Scientist: The target is arsenate reductase from Salibacter: MDRKTDNMSNSTTKQISLYLDPESNKGKQTLAYAQSEGLNIKAIDFTKTTLTPTQINRVLEGSGYEMRDLIDLSKLSEVKFPLEEASPQDWVKFLKANPCSLRFPIAFKDDKVVIVKTPMHLVDL

The starting nanobody, numbered sequentially like the target, is: QVQLVESGGGLVQAEGSLRLSCLVSGDTFSYSRVGWYRQAPGKQREFVARIYGNGRIEYADSVRGRFTISKDNSKKTLYLQMGSLQPEDTAVYYCRLSGWGSYWGQGTQVTVSS

Predicted structure:
């Protein structure tokens, strides 16, 4: 059995958790790119599995973005939402009610997080 | 509701030092992005320094090496140690907490005389 000689893969091939909308153009392009590059990914549909406050906090901590920058404002209904003063709990409720409002796929690998504005950002993980 | 209160501003001679403080109410301080901005008369508000929730620090080029940003999560207080002050540093200094939301203090005046 060759598993002893292949143990290096645990340190060099850690899996990327890729949150996306698989029906969106960006979601499809990101999946296609990840496949073409042979990246080790686990795709997670964020329209069905809402990002947690902890995961969102990691995105905000690792980027220059504010929560409002992650949202496609054109997909908000006519409901008024206090974008500047919303709490983390308010935002999580908003995302559960508006799962397609996230603008970008989001990728996690260990302590790293990337907002996938273009598929090539995956290689920065 | 988040409130930010700046203190420590005042009049100081060129080459002098000041330490600004910003007391933040609310539970999100420790993991929020916090920073300082300033606005001189007749100019747009500009970035000075910030601490990300993960501890990474950024400075504007104009203050790098002269100012030091820090925070104390237990006291929910953000600090700006300003050294080697010049008349060009004269401005109202604002504390900001951002990330999930975006909150500003009312500002504290810093005046550097030549």
């Amino acid at each position: 059995m060759d598993r002893k000689t292949d143990n290096m893969s645990n340190s060099t091939t850690k899996q990327i958790s890729l949150y996306l909308d698989p029906e969106s153009n960006k979601g499809k392009q990101t999946l296609a790119y990840a496949q073409s590059e042979g990246l080790n990914i686990k795709a997670i549909d964020f329209t069905k599995t809402t990002l947690t406050p902890t995961q969102i906090n990691r995105v905000l901590e690792g980027s220059g973005y504010e929560m409002r920058d992650l949202i496609d404002l054109s997909k908000l209904s006519e409901v008024k939402f206090p974008l500047e003063e919303a709490s983390p709990q308010d935002w999580v409720k908003f995302l559960k009610a508006n799962p397609c409002s996230l603008r970008f796929p989001i990728a996690f690998k260990d302590d790293k997080v990337v907002i996938v504005k273009t598929p090539m950002h995956l290689v920065d993980l | 509701q988040v409130q930010l209160v700046e203190s420590g501003g005042g009049l100081v001679q060129a080459e002098g030092s000041l330490r600004l403080s910003c007391l933040v109410s609310g539970d999100t301080f420790s993991y929020s992005r916090v920073g300082w901005y300033r606005q001189a008369p007749g100019k747009q508000r500009e970035f000075v320094a910030r601490i990300y929730g993960n501890g990474r620090i950024e400075y504007a080029d104009s203050v790098r090496g002269r100012f030091t940003i820090s925070k104390d999560n237990s006291k929910k207080t953000l600090y700006l140690q300003m050294g080697s002050l010049q008349p060009e540093d004269t401005a109202v200094y604002y504390c900001r907490l951002s990330g999930w939301g975006s909150y500003w203090g009312q500002g504290t005046q810093v005046t550097v005389s030549s």

Colleague: Every structure here, and every gain, loss or neutral effect, is a computed estimate rather than a measurement.

Scientist: What does R33Y do? In the binder's CDR1, R33 hydrogen-bonds to the backbone of target S63 and Y65 and rests against G64.

Colleague: The modelled interaction gets much weaker, with no reliable pose, so R33 stays. A bulky, rigid ring may fit poorly against that backbone.

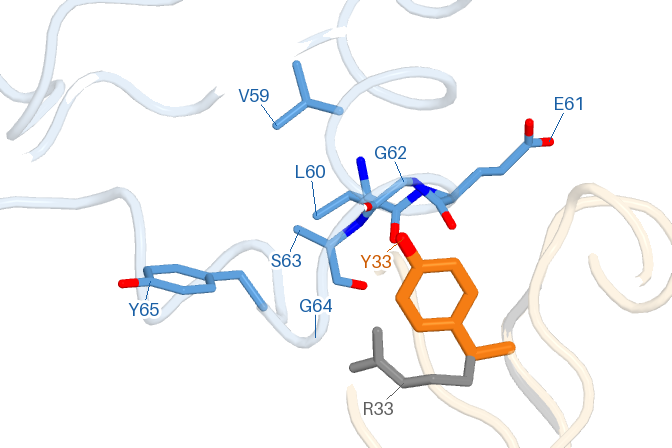
R33Y overlaid on the earlier pose near target S63–Y65, with the old side chain gray, the new orange and target residues blue. The close-ups each come from a single predicted structure, whose polar contacts are dashed; some don't hold up in repeat predictions, and the text doesn't count them.

Scientist: And N54H/Y103F? N54 in CDR2 lies against target E61, while Y103 in CDR3 touches target E85 and hydrogen-bonds to its backbone.

Colleague: The modelled interaction strengthens, making this the best design so far. Binder H54 and G53 gain hydrogen bonds to E61, and F103 rests on target E84 and E85. Better pairing with E61's carboxylate may help, though neither substitution is isolated.

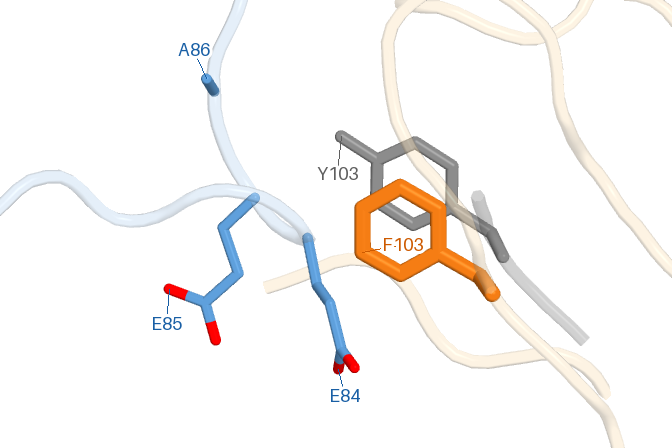
Y103F beside target E84, E85 and A86.

Scientist: What about S98K in CDR3, where the serine now only grazes target E66?

Colleague: It is dropped: the modelled interaction is far weaker, and no dependable pose emerges. Lysine could complement glutamate, but its length may crowd the loop.

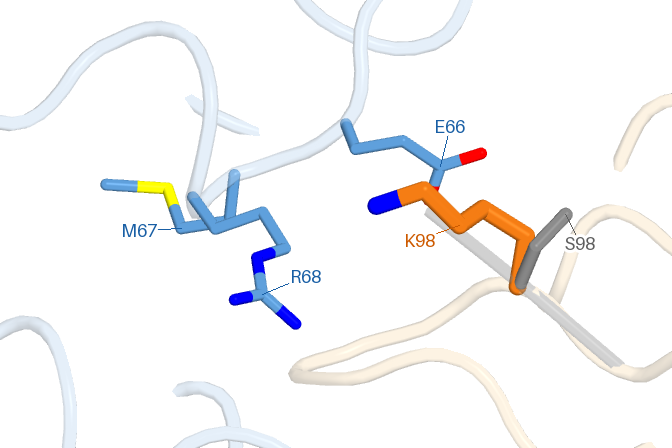
S98K overlaid on the earlier pose near target E66–R68.

Scientist: T28G changes a CDR1 residue with no lasting target contact. What happens?

Colleague: We get a stronger modelled interaction and a new best design so far. G28 only brushes target P88, but binder D27 now hydrogen-bonds to target S87 and Q89's backbone, and framework V2 meets S87. Glycine's flexibility probably lets the loop settle differently.

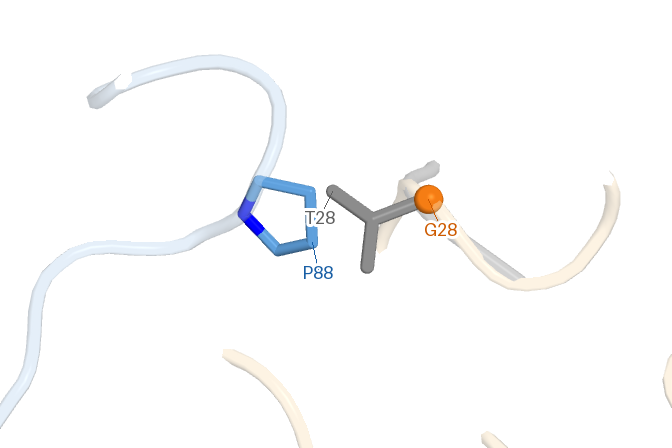
T28G near target P88, with the old binder overlaid on the new pose.

Scientist: How about G28T/Y52I/H54N? G28 skims target P88; CDR2's Y52 and H54 contact target E61, with H54 hydrogen-bonding to it and also touching N57 and R58.

Colleague: The modelled interaction weakens, so none is kept. T28 rests on P88, but I52 and N54 hardly reach E61, and the binder's D27 and V2 contacts vanish. Either loop could be responsible.

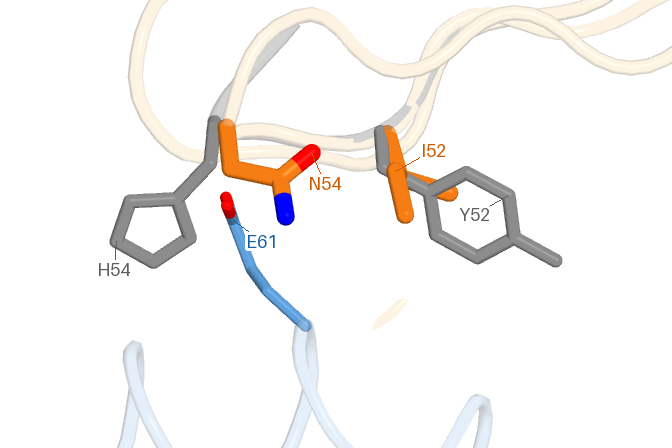
H54N/Y52I near target E61, with the old binder overlaid on the new pose.

Scientist: And G28L alone, at that light contact with target P88?

Colleague: Here the modelled interaction gets weaker, and glycine stays. Leucine only grazes target A86 through P88, while the binder's D27 and V2 contacts disappear again. A side chain here seems to shift the loop.

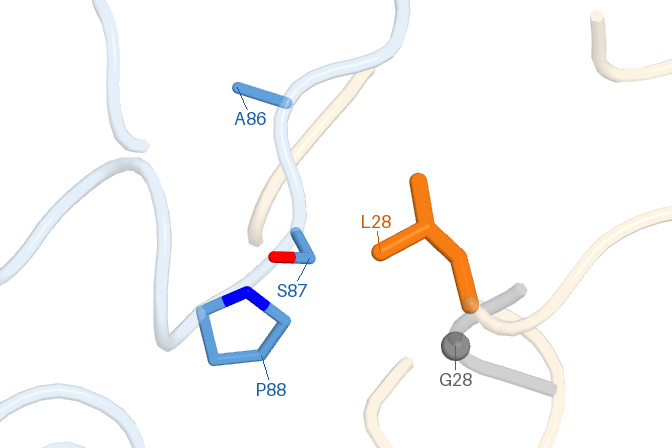
G28L near target A86–P88, with the old binder overlaid on the new pose.

Scientist: What of D27Q, replacing the aspartate that hydrogen-bonds to target S87 and Q89?

Colleague: The modelled interaction is essentially unchanged, and D27 is retained. Q27 makes no persistent contact, while binder S102 gains a backbone hydrogen bond with target E84. Either that compensates, or D27's bonds matter less than they appear to.

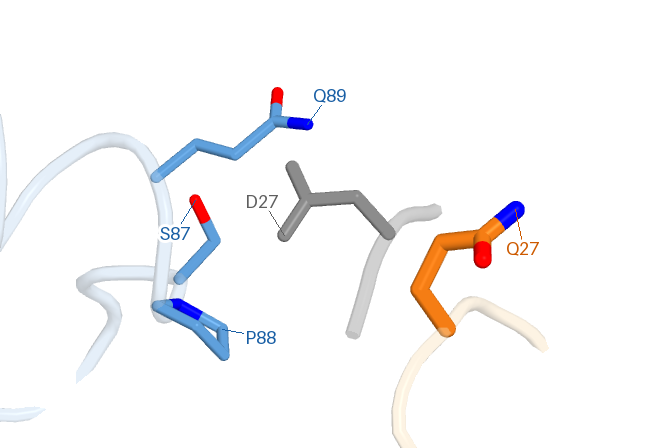
D27Q beside target S87–Q89.

Scientist: Next is Y31L/R33S/Y52F. CDR1's Y31 touches target P88, and its backbone hydrogen-bonds to N57. R33 now bonds to the backbone of target L60 and Y65 and salt-bridges E66. Y52 lies against target E61.

Colleague: Together they strengthen the modelled interaction, giving the best design so far. L31 keeps the backbone bond, F52 stays against E61, and S33 has no steady partner. These contacts don't explain the gain, but arginine at 33 appears dispensable in this combination.

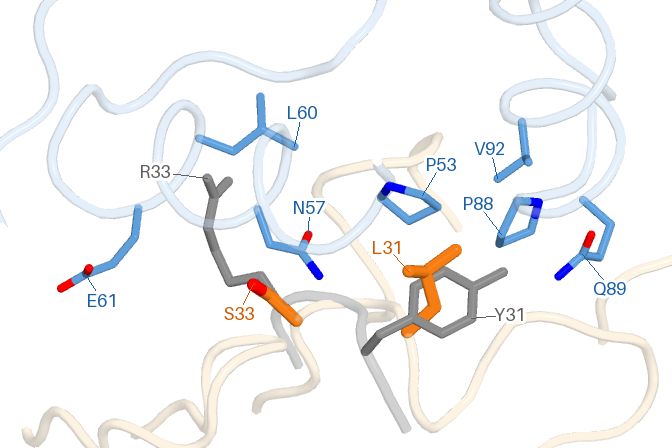
Y31L/R33S with target N57, L60, E61 and P88.

Scientist: What about L31I/F52E/S98P? L31's backbone bonds to target N57, F52 rests on target E61, and S98 brushes target E66.

Colleague: A much weaker modelled interaction, without a trustworthy pose, rules it out. E52 may repel E61, and proline may distort CDR3, but their effects can't be separated.

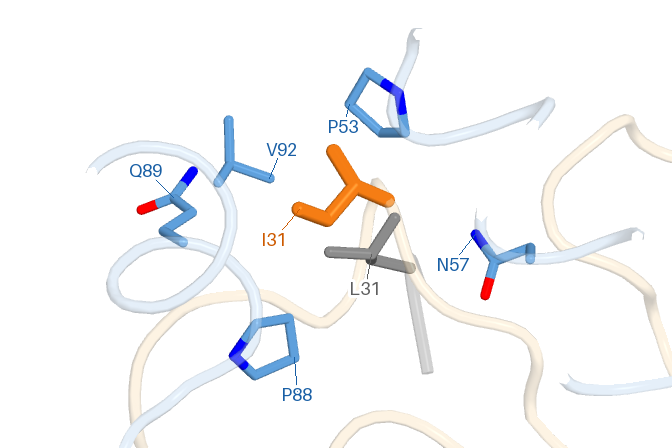
L31I near target P53, N57 and P88.

Scientist: And L31I/F52I, at the same contacts with target N57 and E61?

Colleague: The modelled interaction weakens sharply, so L31 and F52 remain. Both contacts survive, and I31 even adds target P88, so contacts don't account for it. Isoleucine's branching close to the backbone might suit these loops poorly.

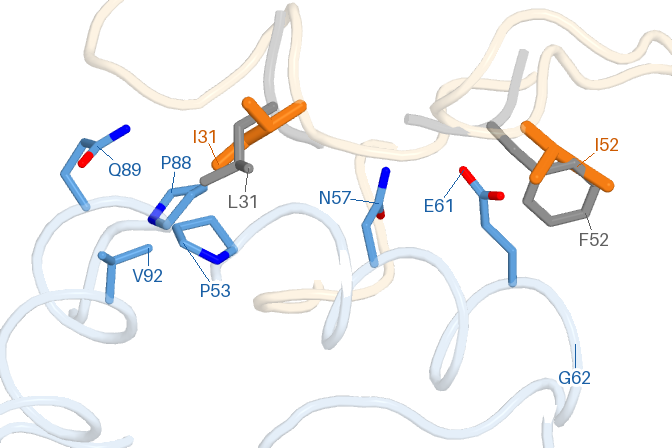
L31I/F52I near target N57, E61 and P88.

Scientist: How does D27S/G28A/G101S fare? D27 bonds to target S87 and Q89, G28 skims target P88, and CDR3's G101 lightly touches target E66 and W91.

Colleague: It leaves the modelled interaction far weaker, with no convincing pose, and is set aside. Replacing two glycines may block shapes the loops need.

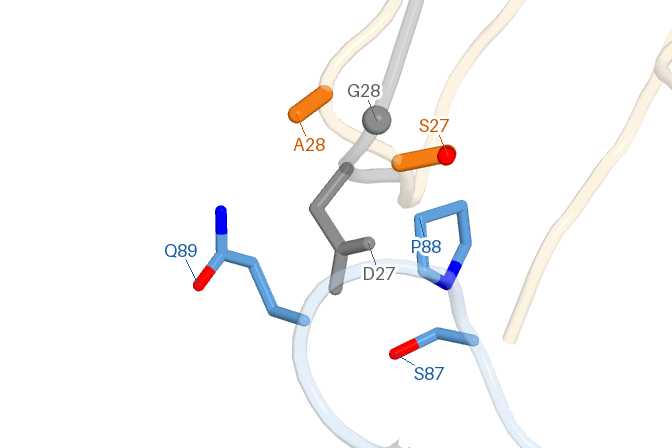
D27S/G28A overlaid on the earlier pose near target S87–Q89.

Scientist: And D27S/F52Y/G101P? D27 meets target S87 and Q89, F52 meets E61, and G101 grazes E66 and W91.

Colleague: Again the modelled interaction gets much weaker, the pose is uncertain, and nothing carries forward. Tyrosine at 52 was tolerated earlier, so I suspect proline constraining CDR3, though D27S could contribute.

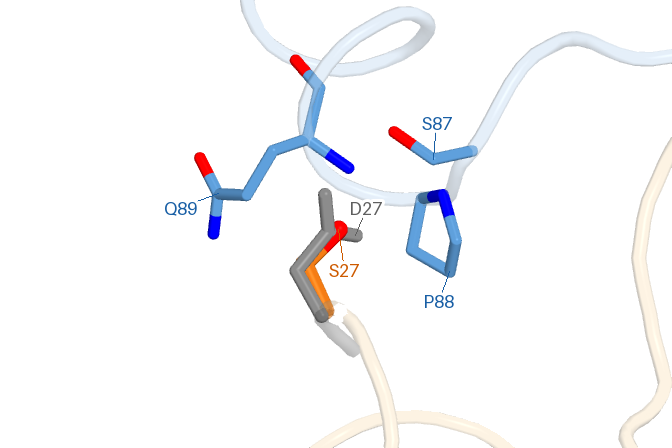
D27S overlaid on the earlier pose near target S87–Q89.

Scientist: What about G28Y/G99N/F103Y? G28 brushes target P88, CDR3's G99 pairs backbone to backbone with target M67, and F103 skims target E85 through P88.

Colleague: This design is discarded, its modelled interaction greatly weakened and its pose unresolved. Close backbone pairing may leave little room at 99, and bulk at 28 was already unfavorable.

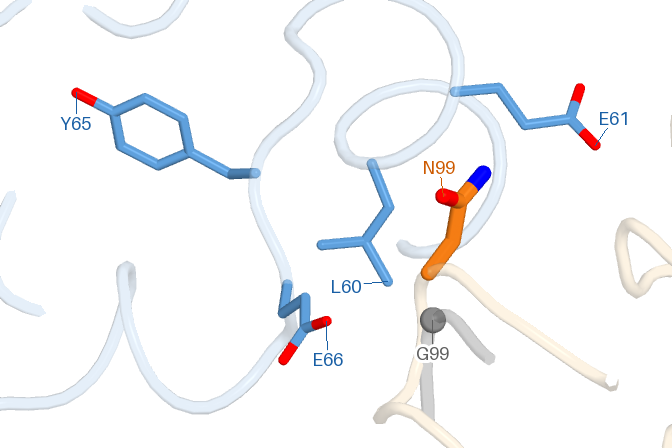
G99N near target L60, E61, Y65 and E66.

Scientist: Then D27Y/F103L? D27 hydrogen-bonds to target S87 and Q89, and F103 lightly contacts target E85 through P88.

Colleague: The modelled interaction becomes much weaker, and neither is adopted. Y27 lies against E85 instead, L103 touches target E84 and E85, and binder V2 loses S87. Since Q27 lost the same hydrogen bonds harmlessly, tyrosine's bulk or the missing ring at 103 seems likelier to matter.

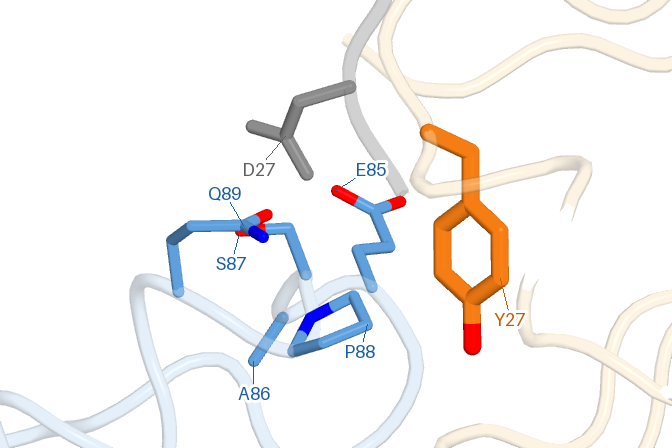
D27Y beside target E85–Q89.

Scientist: And G99Q/G101S/F103Y? G99 bonds to target M67's backbone, G101 grazes target E66 and W91, and F103 brushes target E85 through P88.

Colleague: No reliable pose appears and the modelled interaction is far weaker, so it is rejected. The starting design accommodated Y103, which points toward the glycines flanking binder W100.

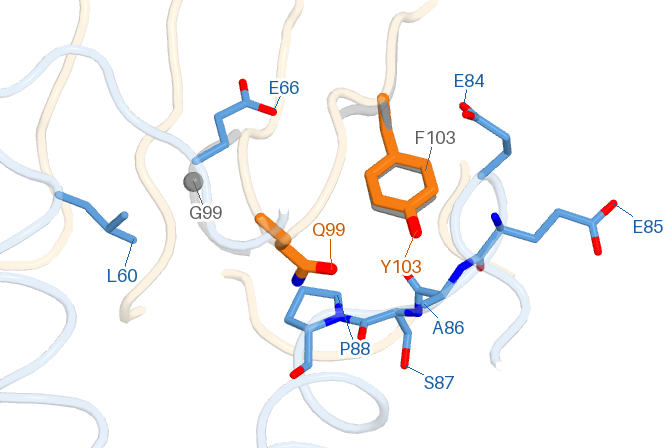
G99Q/F103Y overlaid on the earlier pose near target L60, E66 and E84–P88.

Scientist: What does L97A do in CDR3, where leucine only just reaches target P88?

Colleague: It weakens the modelled interaction greatly, so leucine stays. A97 has no stable contact, and binder D27 loses its hydrogen bonds. Leucine may support the binder's loops from within.

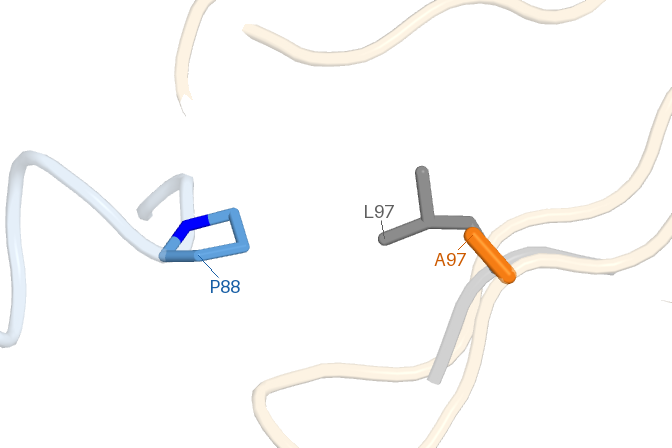
L97A near target P88.

Scientist: Which design is best overall?

Colleague: The one carrying T28G/Y31L/R33S/Y52F/N54H/Y103F. Its modelled interaction is much stronger than at the start, with moderate confidence in the interface: QVQLVESGGGLVQAEGSLRLSCLVSGDGFSLSSVGWYRQAPGKQREFVARIFGHGRIEYADSVRGRFTISKDNSKKTLYLQMGSLQPEDTAVYYCRLSGWGSFWGQGTQVTVSS

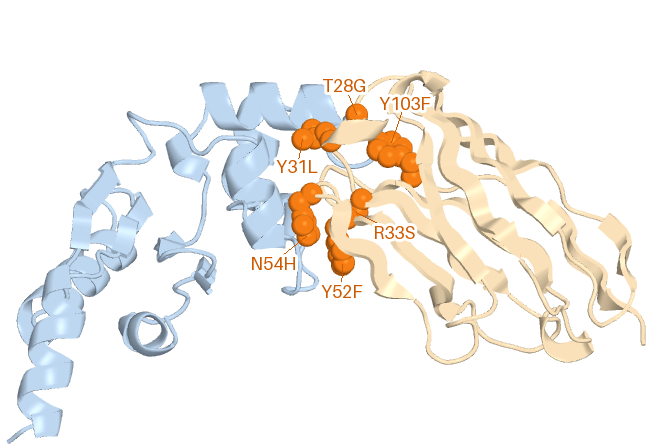
The final complex, with the target pale blue, the binder pale orange and substituted side chains as orange spheres.

Scientist: So what does this target want from a binder?

Colleague: The predictions favor a large aromatic anchor: binder W100 nestles among target P53, I56, L60, M67, P88, W91 and V92 and hydrogen-bonds to N57. Binder R96 salt-bridges target E66, though neither R96 nor W100 was varied. Backbone bonds join binder G99 to target M67 and binder L31 to target N57. Target E61 appears to suit an aromatic ring at binder 52 and a hydrogen-bonding histidine at 54. Binder D27 reaches target S87 and Q89, but glutamine does about as well.

They also favor glycine at binder 28 and leucine at 97, and disfavor tyrosine at 33 and lysine at 98. On evidence from combined substitutions only, they favor keeping G99 and G101 and avoiding the isoleucine pair at 31 and 52, CDR3 prolines, and an acid facing target E61.